# A nanobody interface with a Streptomyces MDMPI C-terminal domain protein

The starting design was a nanobody (VHH) modelled against a patch of strands and loops on an MDMPI C-terminal domain-containing protein from Streptomyces.

Target sequence, possibly one domain of the protein: MHRYDAEAARGGTPSPIAPDFAVDGIDELLRGFHARSRSRLRSEEPRVLRVRAVDAGPDAVWTVRLSAEPPVTVRTAEGPAEAELSGPADRLYLALWNRTEVPRVTGDASLAALWRERAGI

Starting nanobody: QVQLQESGGGLVQPGGSLRLSCAASGFTISDYFMRWYRQAPGEEREFVAFIDAGTGETNYADSVKGRFTISRDNGKNTLYLQMNSLKPEDTAVYFCVASGASRPPSWGQGTQVTVSS

The two are predicted to dock like this:
């Protein structure tokens, strides 16, 4: 994450991020940072968001449950979701840090908007 | 063709009860999150109740907690809202909503509930 941000800040074209490294970054963001009380991701009604890195195998999928409490994220494709944010792992990683647009959004688009509004680091 | 059809609304006195139904067609509700919202004249839609129709997990807005019960019958592909201890402020059009990741949320047409003495 920090190397990529530094490269973008200097106006250069960022180096490609390996899918495995991007997946680890996504996992740290979703299950680490946003699971903490510092995260501003909250919803009074329950919401369920899926995140999928389409080029990193079937296990590169996360289900994020939003509530009035800190989000809970499980690495699973099981069960329903209200929206899915998906794309190549490196692009998805940047999008989840609000550096770029989400490559693909399906389902309830208001959940992608909630992410952009509340998930700022 | 996905459709949600609400029924069971009507006029009721304060303290009374109503049971709303939402018949779903074109999809299987157990694969979806189902909600009731309501909207009073001139107001924004308000969340009422949530159910994961597969697991049975529920959640309620604070204003209806203890008085309203959301449920479903997956065999009939139908969502319910049992409304007890009704108050004038519960007067609204009630909407059934299905949410899944493959398409935008599906909304019913609504059913009117009027609580008045």
């Amino acid at each position: 994450m920090h190397r990529y941000d530094a490269e973008a800040a200097r106006g250069g074209t960022p180096s490609p991020i390996a899918p495995d490294f991007a997946v680890d970054g996504i996992d740290e963001l979703l299950r680490g940072f946003h699971a903490r009380s510092r995260s501003r991701l909250r919803s009074e009604e329950p919401r369920v968001l899926r995140v999928r890195a389409v080029d990193a195998g079937p296990d590169a999928v996360w289900t994020v449950r939003l509530s009035a409490e800190p989000p809970v994220t499980v690495r699973t494709a099981e069960g329903p979701a209200e929206a899915e944010l998906s794309g190549p792992a490196d692009r998805l990683y940047l999008a989840l840090w609000n550096r770029t647009e989400v490559p693909r959004v399906t389902g309830d688009a208001s959940l992608a908007a909630l992410w952009r509004e509340r998930a700022g680091i | 063709q996905v459709q949600l059809q609400e029924s069971g609304g009507g006029l009721v006195q304060p303290g009374g009860s109503l049971r709303l139904s939402c018949a779903a067609s074109g999809f299987t509700i157990s694969d979806y999150f189902m909600r009731w919202y309501r909207q009073a004249p001139g107001e924004e839609r308000e969340f009422v109740a949530f159910i994961d129709a597969g697991t049975g997990e529920t959640n309620y807005a604070d204003s209806v907690k203890g008085r309203f019960t959301i449920s479903r019958d997956n065999g009939k592909n139908t969502l319910y809202l049992q409304m007890n201890s009704l108050k004038p402020e519960d007067t609204a059009v009630y909407f059934c909503v299905a949410s899944g990741a493959s398409r935008p949320p599906s909304w019913g047409q609504g059913t009117q509930v009027t609580v008045s003495s």

Numbering runs sequentially along each chain and follows no antibody scheme. All structures and rankings here were computed predictions, not laboratory measurements.

In the binder's CDR1, F33 lay against target V48 and the P80–E82 loop, while R35 formed salt bridges with target E45 and E82. Framework Y37 and F47 met target E45, and F47 joined CDR2 residues F50 and N59 around target P46. Binder E57 paired with target R65. In CDR3, S99, A101 and P105 reached target A81–A83 and T106–D108. Each step mutated the current lead, the best binder so far, which at first was this design.

## CDR1 and the target's P80–E82 loop

Step 1 introduced F33Y+S99D. F33 had rested on target V48, P80, A81 and E82, and S99 on E82. The variant ranked far worse and could not be placed reliably on the target. An aspartate beside E82 probably brought charge repulsion, although its effect was not separated from that of the tyrosine.

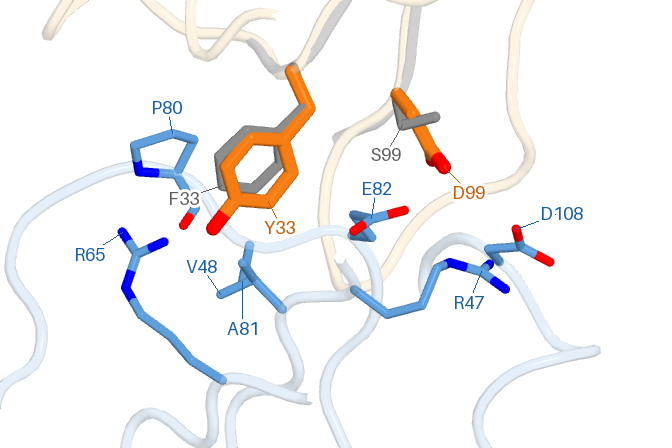
F33Y+S99D laid onto the earlier pose near target V48, P80 and E82, with old side chains gray, new ones orange and target residues blue. Dashes in these pictures mark polar contacts in a single prediction; the description keeps to bonds found in a majority of the models.

In step 2, F33N+S102T replaced the same phenylalanine and a CDR3 serine that only grazed target G107. This design also ranked far worse, with no dependable pose. A small polar amide was likely a poor substitute for the nonpolar ring covering target V48 and P80.

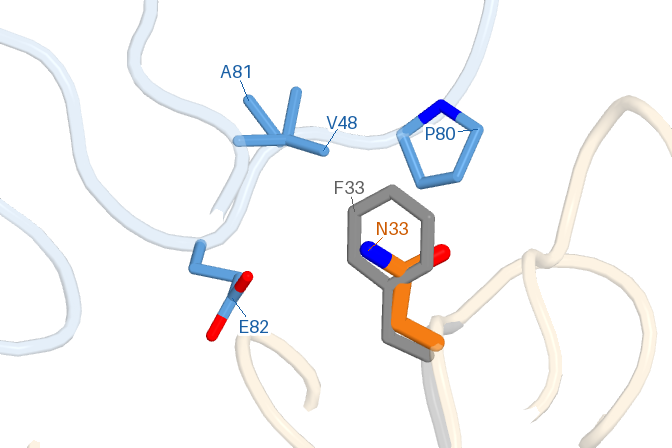
F33N overlaid on the earlier pose, with target V48, P80, A81 and E82.

Step 3, F33W+R35N, enlarged that ring and removed the arginine, which had bridged target E45 and E82 and hydrogen-bonded to the P46 backbone, despite lying near the target's positive R47. It ranked far worse, and its placement was uncertain. Short, neutral asparagine could hardly replace those ionic contacts, and tryptophan may have added crowding.

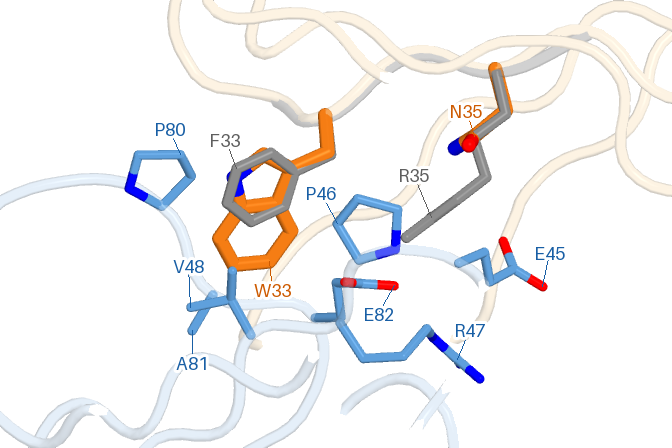
F33W+R35N on the earlier pose, beside target E45–V48 and P80–E82.

## The target's P46 and the edges of CDR1 and CDR3

Step 4 combined F50L+S102H, changing a ring that leaned on target P46 and the serine at the fringe of target G107. The result ranked worse. L50 still met P46, H102 remained marginal, and binder D52 gained contact with target P80. These contacts did not clearly explain the decline, though leucine may have covered the proline less well than a flat ring.

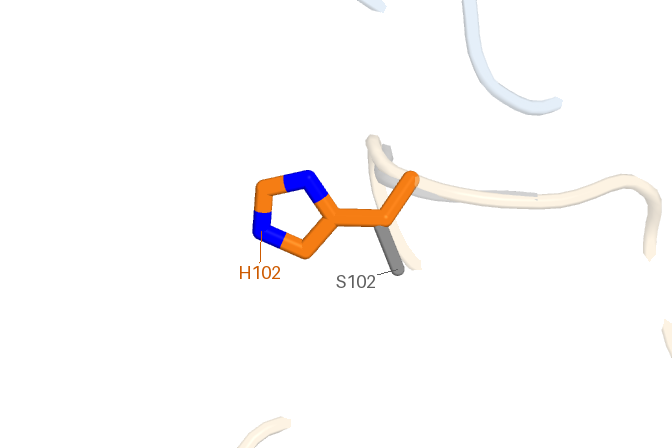
S102H, with no target residue close enough to be drawn.

Y32T+A101V followed in step 5. Y32 had only brushed target P80. A101 had fitted against target A81 and A83, its backbone hydrogen-bonding to T106 and to the backbones of A81 and G107. The variant ranked worse and lacked a trustworthy pose. Backbone pairing needs a close approach, which branched valine may have obstructed.

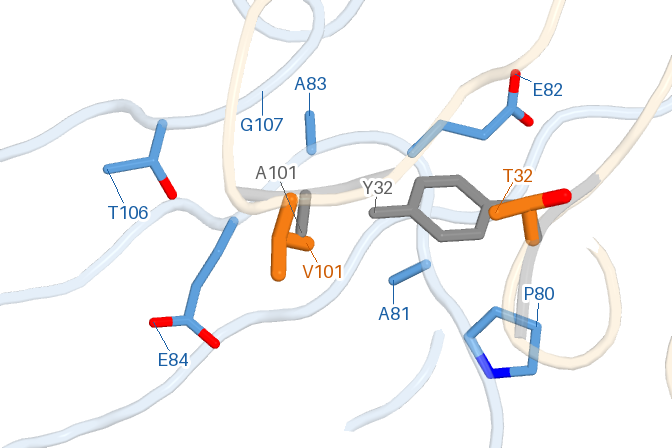
Y32T+A101V with target P80–E84, T106 and G107.

Step 6, Y32M+A101V, repeated the valine at that closely fitted site and gave the peripheral tyrosine's place to methionine. It ranked far worse than the current lead, again without a reliable placement. The shared valine was the natural suspect, but the unequal losses suggested that position 32 also mattered.

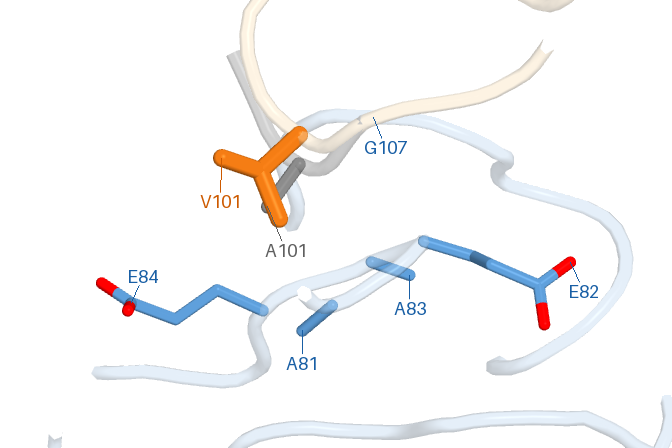
A101V next to target A81–E84 and G107.

In step 7, D31N+G100W altered residues at the rim: D31 had skimmed target P80, and G100 had lightly met target A81, E82 and G107. The design ranked better and became the current lead. N31 stayed marginal, W100 extended its faint contacts to target A83 and D108, and binder R35 settled against target E45. Tryptophan may have restrained the flexible loop, or losing a negative charge may have suited this acidic site; neither mutation was tested alone.

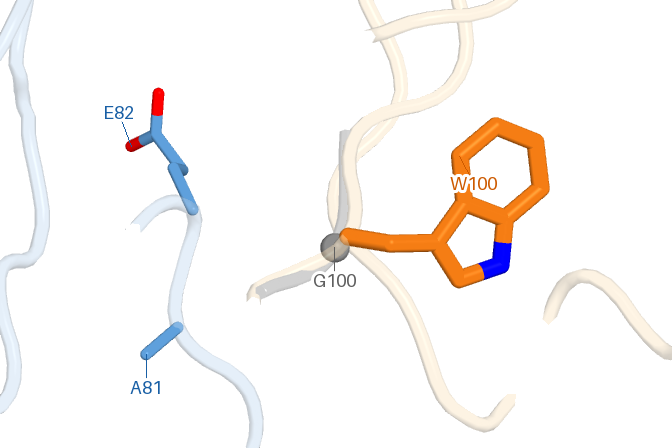
G100W alongside target A81 and E82.

## CDR3 and the target's acidic residues

Step 8 applied R35Y+A101N to the new lead, replacing the arginine that engaged target E45 and E82 and the alanine paired with the backbones of target A81 and G107. It ranked far worse, and no clear pose emerged. Tyrosine could not supply the positive charge, and asparagine may have been too large for the alanine's space.

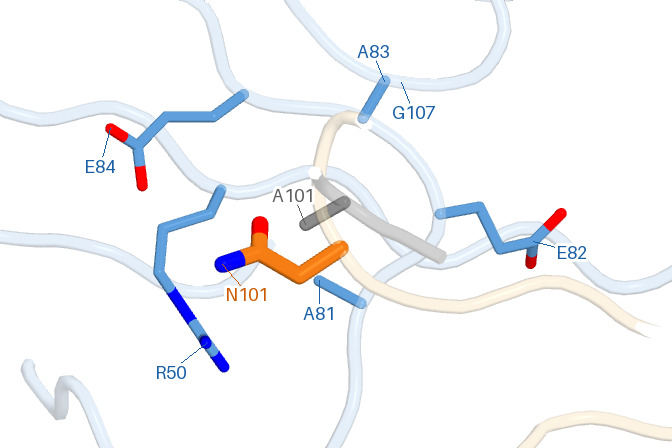
A101N superimposed on the earlier pose, near target R50, A81–E84 and G107.

Step 9 tested D52T+P104G, where D52 had made only slight contact with target P80, and P104 with target G107. The ranking was far worse and the placement unresolved. Such light contacts did not account for the loss. Exchanging rigid proline for glycine may have loosened CDR3 and disturbed its backbone pairing.

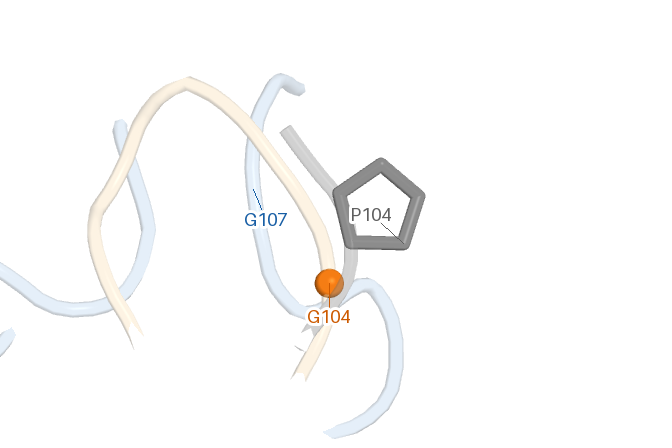
P104G near target G107.

R35F+S99D, in step 10, changed the arginine bridging target E45 and E82 together with the serine adjoining E82. This variant ranked far worse and found no convincing position. Removing a positive charge while adding a negative one probably left the binder poorly matched to the glutamates.

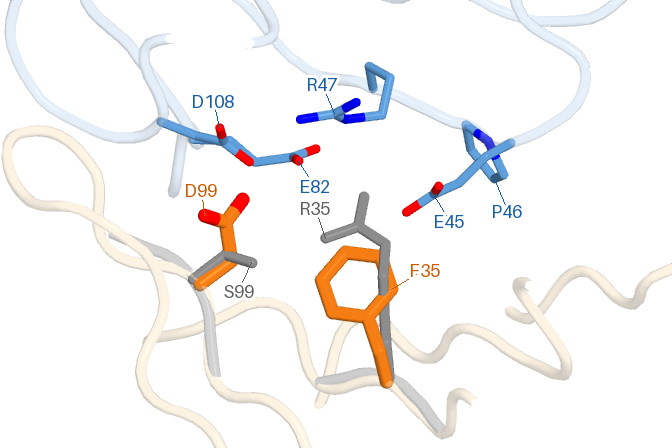
R35F+S99D laid onto the earlier pose, with target E45, P46, R47, E82 and D108.

Step 11 made W100N+R103S. The tryptophan had loosely bordered target A81–A83, G107 and D108, and the arginine had grazed G107 and D108. The pair ranked far worse. N100 no longer reached A83 or D108, S103 kept its faint contacts, and binder R35 lost its close packing with target E45. This fitted a useful role for tryptophan in step 7, although losing a positive charge near D108 could also have contributed.

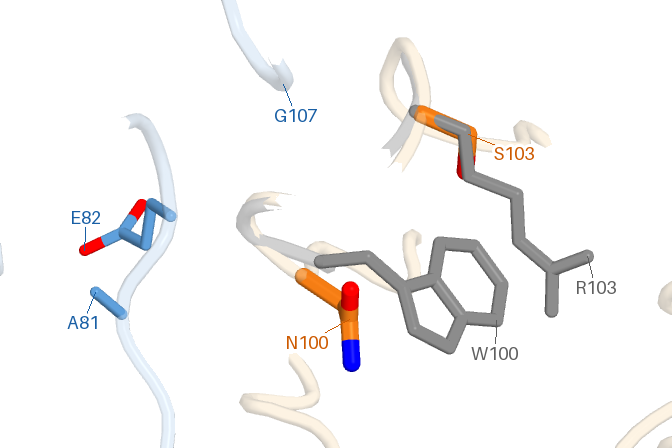
W100N+R103S with target A81, E82 and G107.

## CDR2 and the target's R65

In step 12, F33Y+E57I added a hydroxyl to the ring over target V48 and P80–E82 and removed the glutamate paired with target R65. The variant ranked about the same, so the current lead was kept. Y33 lost contact with target A81 but hydrogen-bonded to R65 and the P80 backbone, while I57 made no lasting contact. The new bonds may have offset the lost salt bridge. Tolerance of tyrosine here also pointed toward S99D as the main liability in step 1.

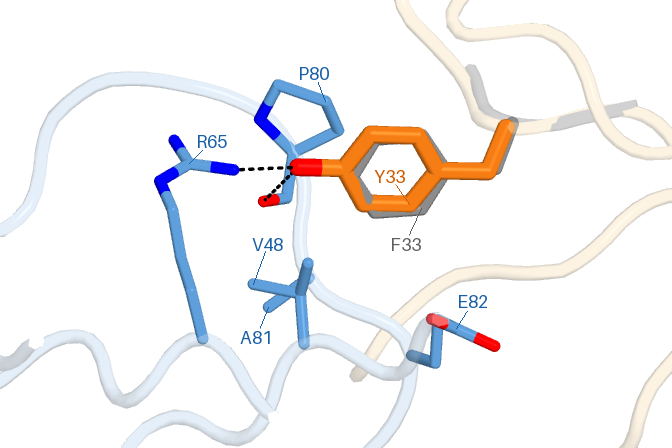
F33Y among target V48, R65 and P80–E82.

Step 13, F33I+D52E, exchanged the same ring for a branched aliphatic group and lengthened the aspartate at the edge of target P80. It ranked better, and both mutations were carried forward. I33 retained target V48, P80 and E82 but not A81, E52 formed a salt bridge with target R65, and binder A53 met P80. Binder E57 lost its bridge to R65, and A101 its contact with target A83. Glutamate's extra reach plausibly helped while isoleucine preserved the nonpolar cover, but their contributions were not separated.

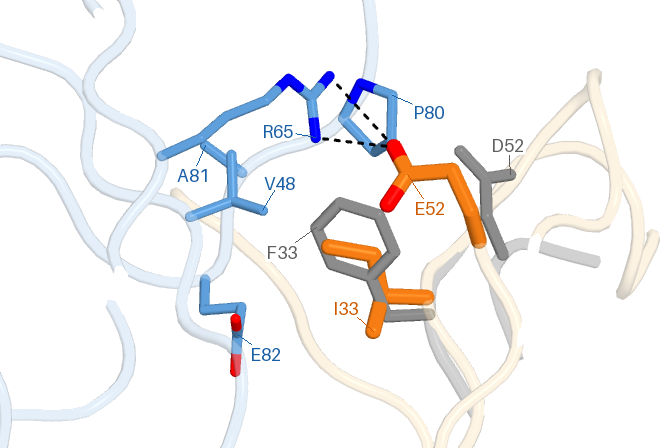
F33I+D52E with target V48, R65 and P80–E82.

## The loops around the target's V48, P80 and G107

Step 14 introduced S99G+A101L, at the serine against target E82 and the alanine hydrogen-bonded to target A81, T106 and G107. The design ranked far worse and had no well-defined pose. Every larger residue tried at 101 had accompanied a decline, consistent with a tight space, though glycine at 99 could also have unsettled the loop.

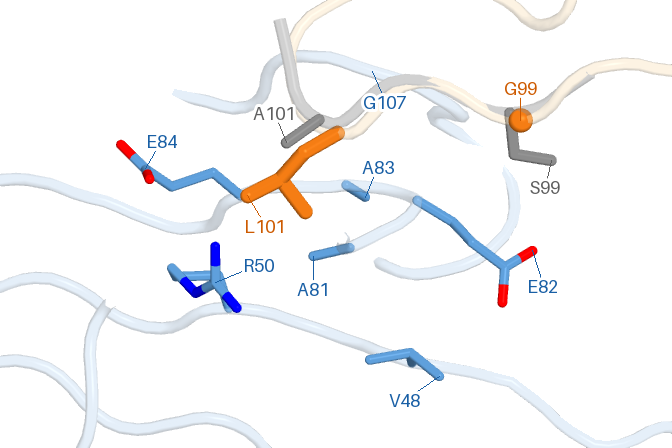
S99G+A101L on the earlier pose, near target V48, R50, A81–E84 and G107.

Y32N+T58I came in step 15. Y32 lay at the margin of target P80, and T58 had no persistent target contact. Ranking better, this variant became the current lead. Neither new side chain gained a contact, but binder I33 now met target A81, F50 reached target V48, and E52 lay against target P80. The binder's E57 bridge to target R65 was also present in this design. Binder A53 lost its packing with P80, as did R35 with target E45, though R35 kept its salt bridges. The benefit was probably indirect, perhaps a small adjustment of CDR1 and CDR2.

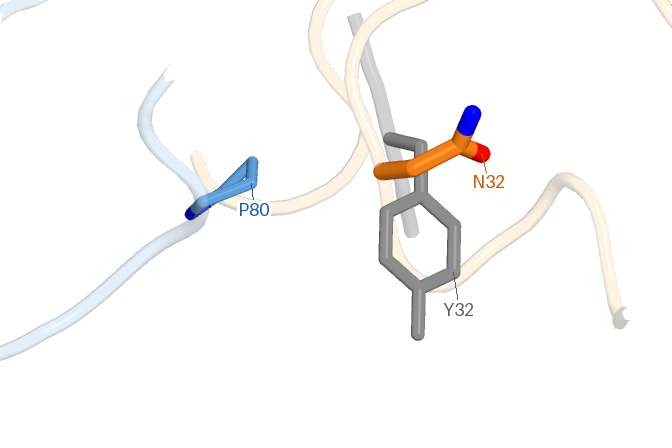
Y32N beside target P80.

In step 16, G54K+P104L replaced a glycine that skirted target P80 and the proline just within reach of target G107. It ranked far worse, leaving the pose in doubt. Glycine permits tight turns and proline restricts the backbone, so either mutation may have reshaped a loop, as suspected for position 104 in step 9.

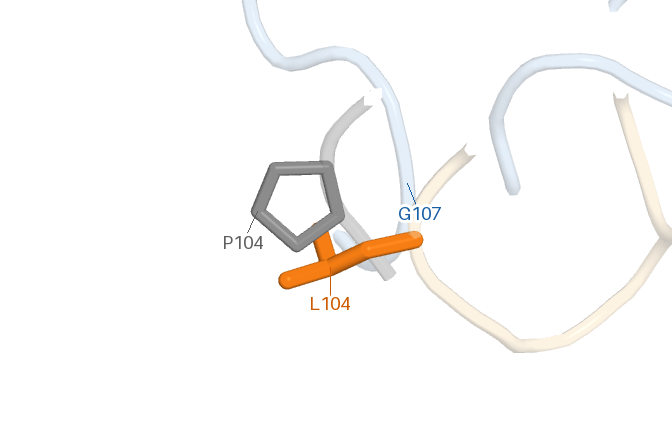
P104L near target G107.

Step 17 tried I33M+F50Y. I33 had covered target V48 and P80–E82, and F50 had spanned target P46 and V48. These conservative changes ranked far worse. M33 lost E82, Y50 lost V48, and binder E57 lost its bridge to target R65, although binder A53 regained P80. Flexible methionine or the added hydroxyl may have spoiled the fit around V48.

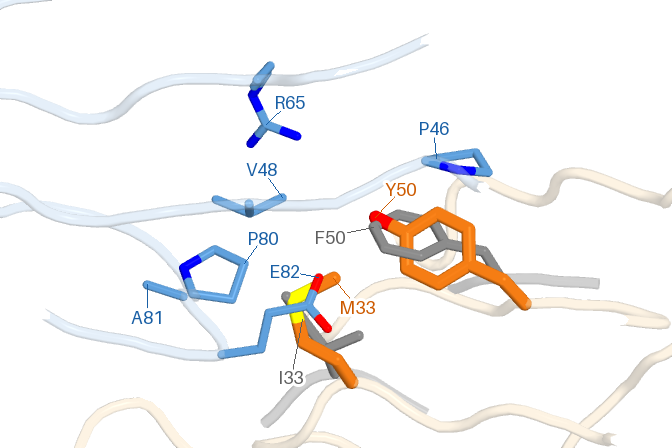
I33M+F50Y with target P46, V48, R65 and P80–E82.

Step 18, R35Q+G54Y, changed the arginine between target E45 and E82 and the glycine near target P80. This variant too ranked far worse and could not be positioned with confidence. Glutamine can donate hydrogen bonds but cannot form salt bridges, so lost charge was again a likely cause, possibly compounded by bulk at 54.

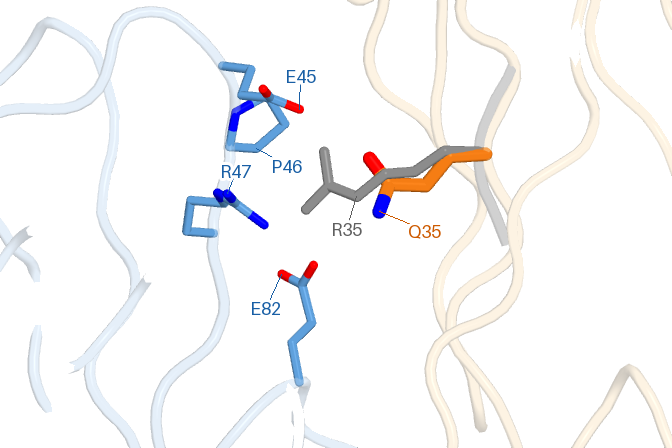
R35Q overlaid on the earlier pose, beside target E45, P46, R47 and E82.

## The whole interface

The best design came from step 15 and carried D31N+Y32N+F33I+D52E+T58I+G100W. It ranked far better than the starting design, and its interface was predicted with confidence.

Final nanobody: QVQLQESGGGLVQPGGSLRLSCAASGFTISNNIMRWYRQAPGEEREFVAFIEAGTGEINYADSVKGRFTISRDNGKNTLYLQMNSLKPEDTAVYFCVASWASRPPSWGQGTQVTVSS

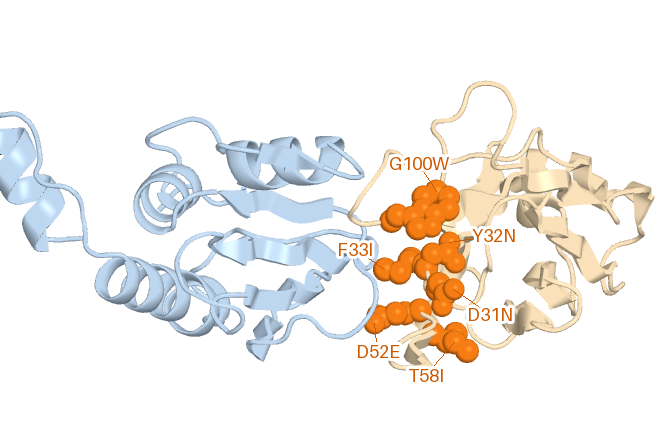
The final complex, with the target pale blue, the binder pale orange and side chains that differ from the start as orange spheres.

Because mutations came in pairs, preferences at single positions remained inferences. The predictions favored arginine at binder position 35, facing target E45 and E82, and a small alanine at 101, allowing backbone pairing with target A81 and G107. They favored nonpolar cover for target P46, V48 and P80, supplied by binder I33 and F50, and a glutamate at 52 long enough to join E57 at target R65. Binder Y37, F47, N59 and P105 completed the interface but were never varied. At the periphery, N31, N32, I58 and W100 accompanied gains despite little or no direct contact.

The predictions argued against neutral replacements for binder R35, an aspartate at 99 beside target E82, larger side chains at 101 and a small polar residue at 33. They also favored keeping binder G54 and P104, which made little contact with the target but may have held the loops in shape.